# Mutating a nanobody against a Sulfolobaceae B box protein

The target is a B box-type domain-containing protein from Sulfolobaceae, possibly a single domain of it. The site spans helices, short strands and adjoining loops.

Target sequence: MKRRINGLKNLCEICESKEAKFTCKICKRHVCEGDYNKEKQICKVCEMTLCQICKKNLSLGYCEKCGRLICDECTGYFDGAKRICKECLRIISSTSEA

Starting nanobody: EVQLVESGGGVVQPGGSLRLSCAASGFTFSKYIMYWYRQAAGIERELIASITPGGHTNYVDSVKGRFTISRDNSENTMYLQMNSLRAEDTGLYYCAAFRFRGRGPETSYWGQGTLVTVSS

Nothing here is measured: structures and outcomes alike are computed predictions. Numbering runs sequentially along each chain, without an antibody scheme, and residues are the nanobody's unless assigned to the target.

## CDR3 and CDR2 at the target's helix and strands

Round 1 makes N58R+F98L+F100L in the starting design, which has no reliable pose from which to read contacts. With these in place, the target is predicted to be engaged far better, and the variant becomes the baseline. In CDR3, L98 rests on target M48 and L100 on target S59, L60 and G61. In CDR2, R58 lies against target G67 and R68 despite the like charge. The leucines may fit this hydrophobic surface well, but the three mutations share the credit.

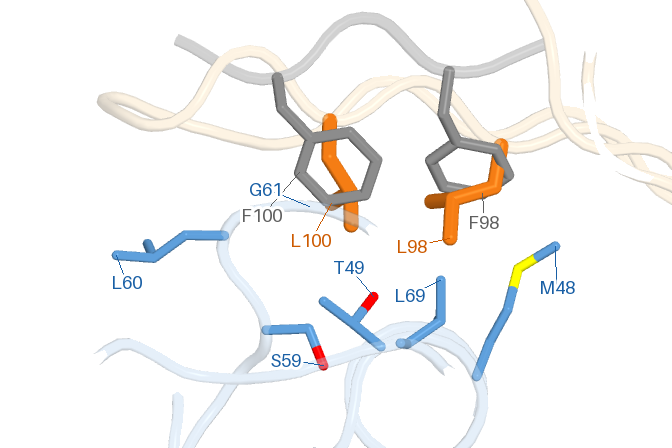
F100L and F98L near target M48, L60 and L69, with old side chains gray, new ones orange and target residues blue. In every panel, a dashed line is a polar contact in that particular model; the description keeps to bonds found in a majority of the models.

Round 2 tries A96I+L100H; A96 grazes target M48, and L100 covers target S59 to G61. By the model's reckoning, this variant is a far weaker binder than the baseline. It cannot be placed reliably, perhaps because histidine is too polar or isoleucine crowds the base of CDR3.

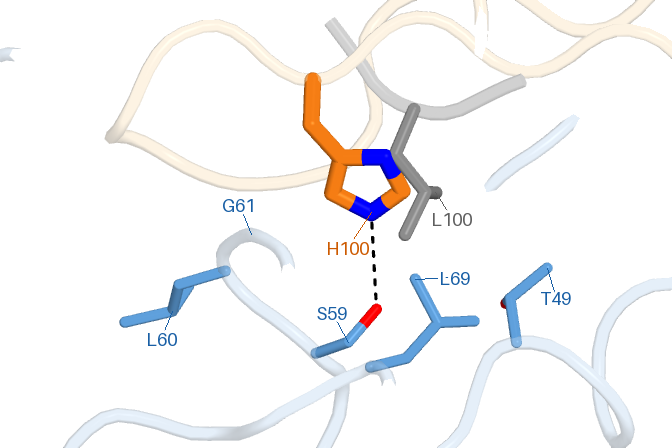
L100H beside target S59, L60, G61 and L69.

Round 3 is H56F+L100N. H56 hydrogen-bonds to the backbone of target K65 and C66, while L100 sits against target L60 and its neighbours. The pair makes predicted binding much weaker. No dependable pose emerges, plausibly because phenylalanine cannot keep those bonds and asparagine offers little hydrophobic surface.

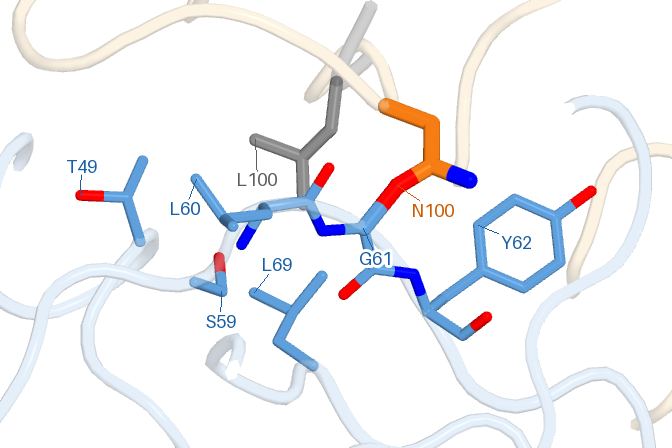
L100N beside target S59 to Y62 and L69.

Round 4 combines P53L+A97M+L98M+L100Y. P53 contacts target Y62, A97 and L98 lie by target M48, and L100 meets target S59 to G61. Relative to the baseline, the modelled variant probably binds far worse. Its placement is uncertain, so contacts cannot single out a cause.

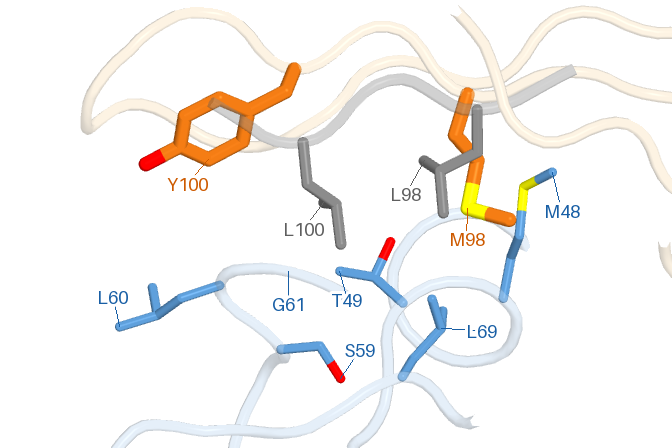
L100Y and L98M laid onto the earlier pose, near target M48, L60 and L69.

## CDR2 along the target's E64 to C66 loop

Round 5 makes G54S+H56V. G54 skims target Y62, and H56 bonds to the target loop's backbone. With both mutations in place, the model has the target engaged better, and this becomes the baseline. S54 hydrogen-bonds to target E64, V56 rests on target C66 and G67, and R58 gains a bond to the backbone of target C66. This fit apparently outweighs losing the H56 bonds, the bonds from R45 and G102 to the target backbone, and the E106 salt bridge to target R29.

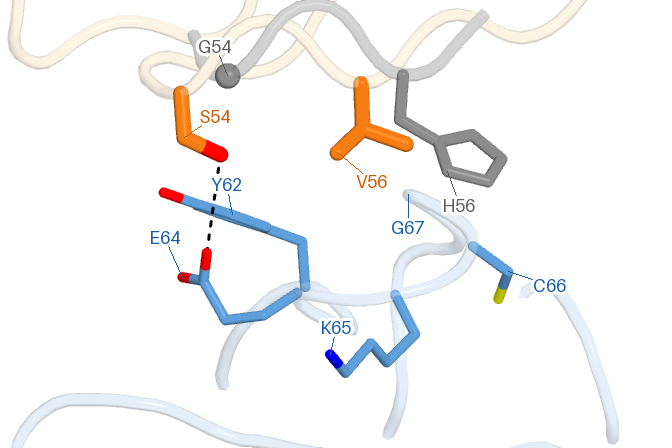
H56V and G54S along target Y62 and E64 to G67.

Round 6 tries T52A+V56Q+A97V. T52 touches target Y62 and G67, V56 touches target C66 and G67, and A97 just reaches target M48. The model rates this variant a far weaker binder than the baseline. It finds no convincing pose; trimming T52 and putting a longer, polar residue at 56 may spoil the CDR2 fit.

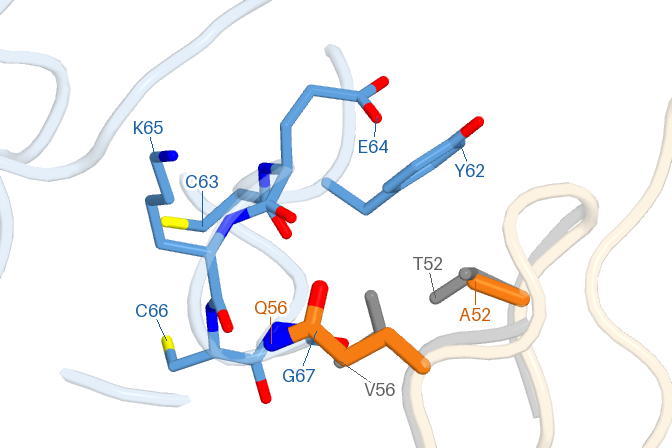
V56Q and T52A laid onto the earlier pose, near target Y62 to G67.

Round 7 is R58Y+L100F. R58 bonds to target C66 and lies along target G67 and R68; L100 now contacts target T49, L60, G61 and L69. The pair makes computed binding weaker. Y58 touches only target R68, F100 trades target T49 for S59, and T52 and V56 leave target G67. A looser CDR2 is a plausible cause, though neither mutation is tested alone.

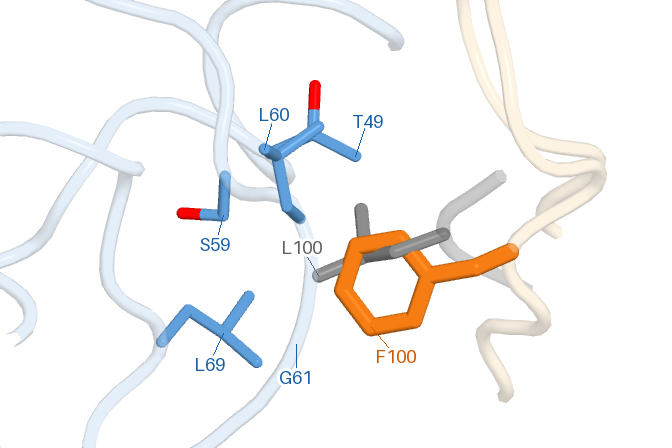
L100F among target T49, S59, L60, G61 and L69.

## CDR3 between target M48 and L60

Round 8 makes T57F+L100A, where T57 brushes target C66 and L100 spans target T49, L60, G61 and L69. Relative to the baseline, this variant is expected to bind far worse. F57 finds no lasting contact, A100 touches only target Y62, and R58 loses its backbone bond. Alanine is probably too small to replace leucine here.

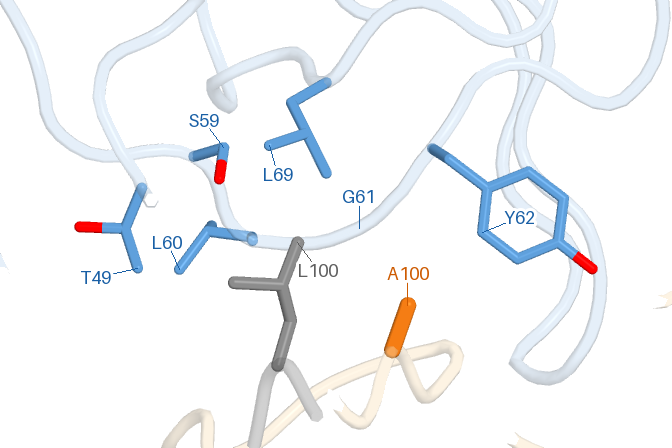
L100A near target T49, L60, Y62 and L69.

Round 9 tries L100W+S108W, changing that same leucine and a serine that rests on target M48. With both tryptophans in place, predicted engagement is about as good as the baseline's, and they are not kept. W100 hydrogen-bonds to target S59 and covers target S59 to Y62 and L69, while W108 touches target M48 and bonds to target T49. Losses elsewhere, including the S54 bond to target E64, may cancel the gains.

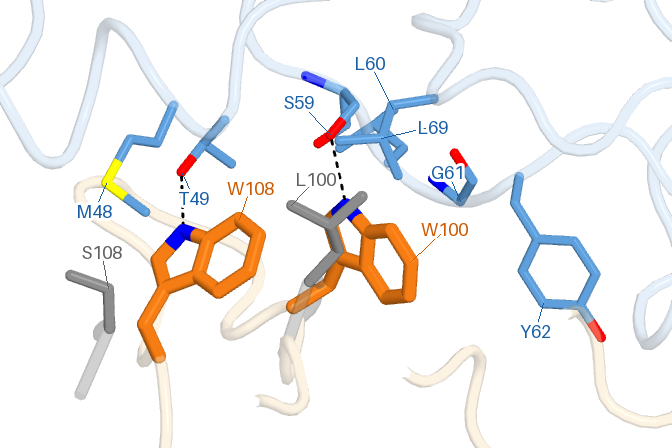
L100W and S108W near target M48, T49, S59 and L60.

Round 10 is G102A+S108G; G102 grazes target L60, and S108 contacts target M48. By the model's reckoning, this is a far weaker binder than the baseline. A102 has no stable contact, and G108 only skims target V45. Such small contact changes hardly explain the drop; moving glycines may alter the shape of CDR3.

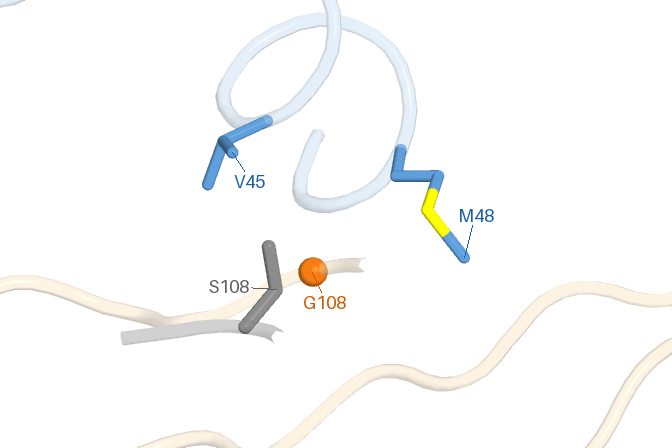
S108G beside target V45 and M48.

## The CDR loops across the site

Round 11 combines S54G+V56R+R58K+L100F. S54 and R58 hydrogen-bond to target E64 and C66 respectively, V56 rests on target C66 and G67, and L100 occupies the patch around target L60. The set makes predicted binding much weaker. No reliable pose remains, possibly because the serine's bond is gone and arginine is too long for position 56.

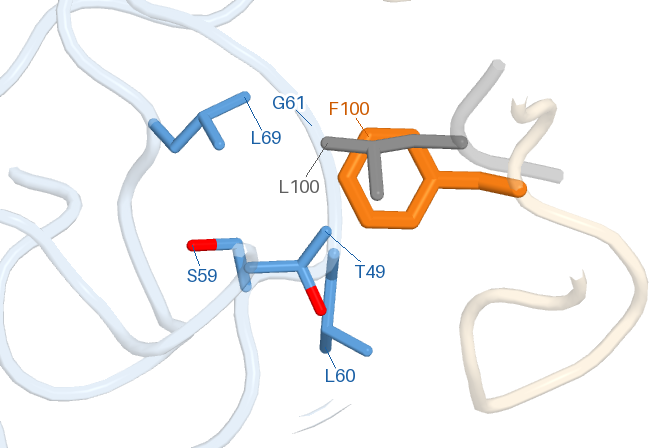
L100F near target T49, L60, G61 and L69.

Round 12 makes Y35F+R58S+P105G+S108D. Y35 and S108 touch target M48, R58 follows target C66 to R68, and P105 meets target C27. Relative to the baseline, the modelled variant probably binds far worse. The pose shifts: F35 and S58 only brush target T49 and M48, G105 and D108 make no lasting contact, and S54 loses its bond. Several supports seem to go at once.

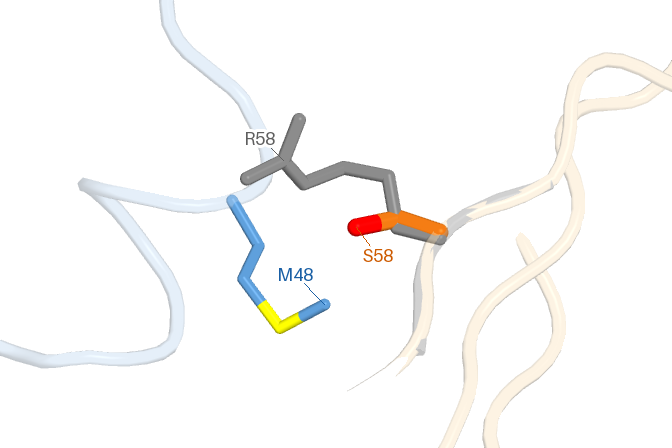
R58S near target M48, with the old binder laid onto the new pose.

Round 13 tries K31D+L100F+E106P+S108A. K31 has no stable contact, L100 sits by target L60, E106 has a backbone hydrogen bond to target R29, and S108 touches target M48. With these in place, the target is predicted to be engaged better, and the variant becomes the baseline. F100 covers target S59 to G61 and L69, P106 and A108 touch lightly, and D31 stays clear. Framework R45 gains a salt bridge to target E47, which may help, although E44 nears the like-charged target E39. Proline may also stiffen CDR3, but no single mutation can be credited.

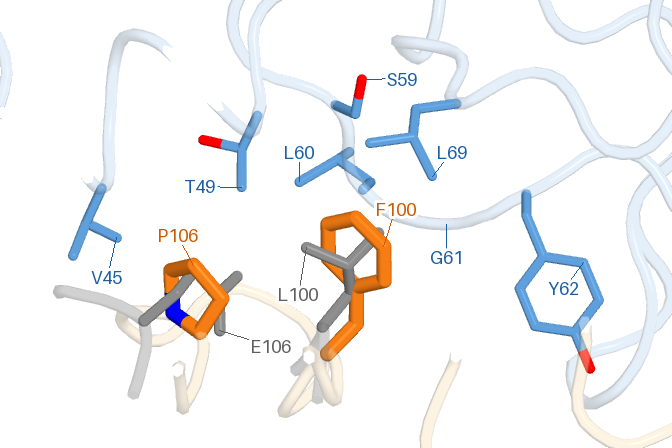
L100F and E106P near target V45, T49, L60 and L69.

## Around target Y62, L69 and M48

Round 14 is I33L+R101S; I33 rests on target Y62, and R101 has no steady partner. The model rates this variant about as good a binder as the baseline, which stays. L33 adds a contact with target L69 and S101 remains free, suggesting that both changes are tolerated.

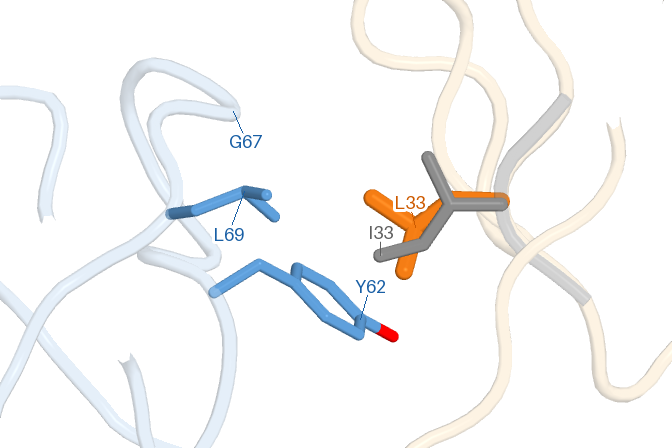
I33L beside target Y62, G67 and L69.

Round 15 makes I33L+T52N+S54R+L98F. I33 and T52 contact target Y62, S54 now only grazes target E64, and L98 touches target M48, T49 and L69. The set makes computed binding much weaker. R54 forms a salt bridge with target E64 but approaches target K82. F98 loses target L69, L33 moves from target Y62 to L69, and Y35 and V56 lose their packing. The larger ring at 98 may unseat the interface, though the CDR2 mutations could contribute.

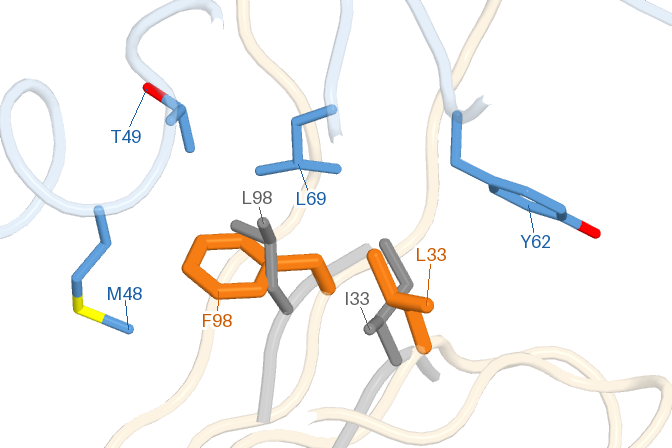
L98F and I33L among target M48, T49, Y62 and L69.

Round 16 tries V56R+L98F+P106D+A108N. V56 rests on target C66, L98 on target M48, T49 and L69, and P106 and A108 skim the helix around target V45. Relative to the baseline, this variant is expected to bind far worse. It has no trustworthy pose. V56R and L98F each appear in an earlier setback, so excess bulk is a reasonable suspect.

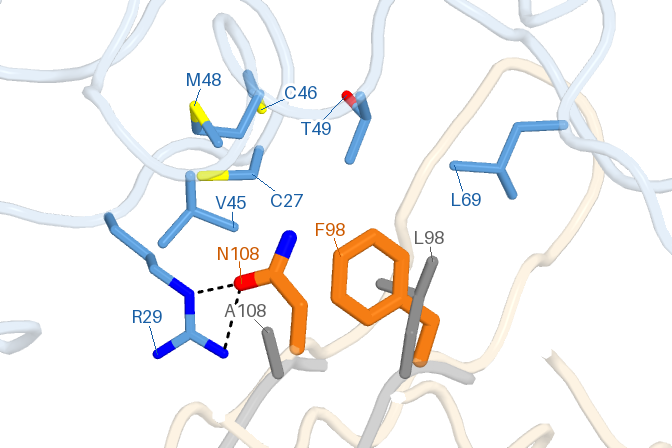
L98F and A108N near target V45, M48, T49 and L69.

Round 17 is Y35G+V56T+R58F+R103G. Y35 touches target M48, V56 and R58 line target C66 to R68, and R103 forms a salt bridge with target D72. With these in place, the model has the target engaged worse than by the baseline. T56 bonds to the backbone of target E64, and F58 contacts target Q52, G67 and R68. Y37 and R45 replace Y35 and L98 on target M48, but the salt bridges to target D72 and E47 vanish, which may outweigh the gains.

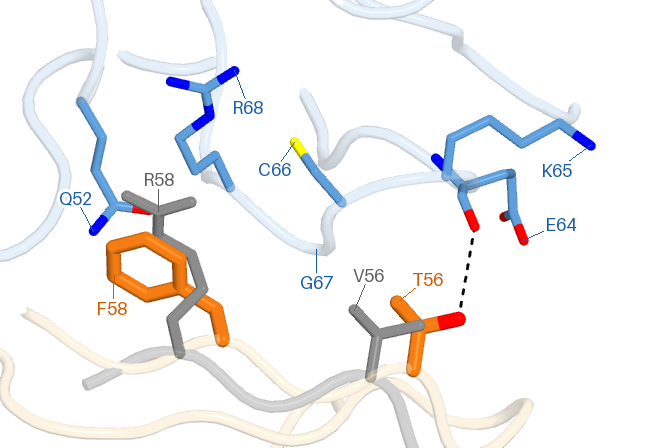
R58F and V56T near target Q52 and E64 to R68.

## The whole interface

The best design comes from round 13 and carries K31D+G54S+H56V+N58R+F98L+E106P+S108A, with position 100 back to phenylalanine. Its interface is confidently modelled, and it is predicted to bind far better than the start.

Final nanobody: EVQLVESGGGVVQPGGSLRLSCAASGFTFSDYIMYWYRQAAGIERELIASITPSGVTRYVDSVKGRFTISRDNSENTMYLQMNSLRAEDTGLYYCAALRFRGRGPPTAYWGQGTLVTVSS

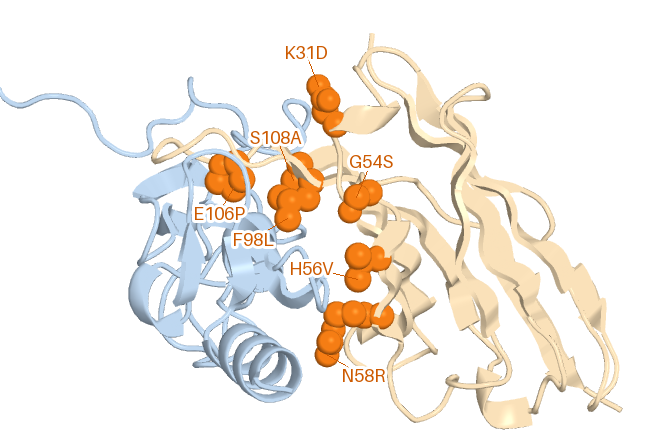
The final complex, with the target pale blue, the binder pale orange and side chains that differ from the start as orange spheres.

The predictions favor a hydrophobic centre in CDR3, though every round changes several residues, so these preferences are inferred. Leucine suits position 98, against target M48, T49 and L69. Position 100 wants a sizeable hydrophobic side chain over target L60 and G61: leucine, phenylalanine or tryptophan, depending on the accompanying mutations.

Around that centre, the predictions favor compact valine at 56 on target C66, and arginine at 58 along target C66 to R68 despite the like charge. I33, T52 and P53 surround target Y62, Y35 and framework W110 supply aromatic contacts to target M48, and R45 and R103 pair with target E47 and D72.

Changes to avoid, on the same predicted evidence, are alanine, asparagine, histidine or tyrosine at 100, phenylalanine at 98, long or bulky side chains at 56, and replacement of R58 or Y35.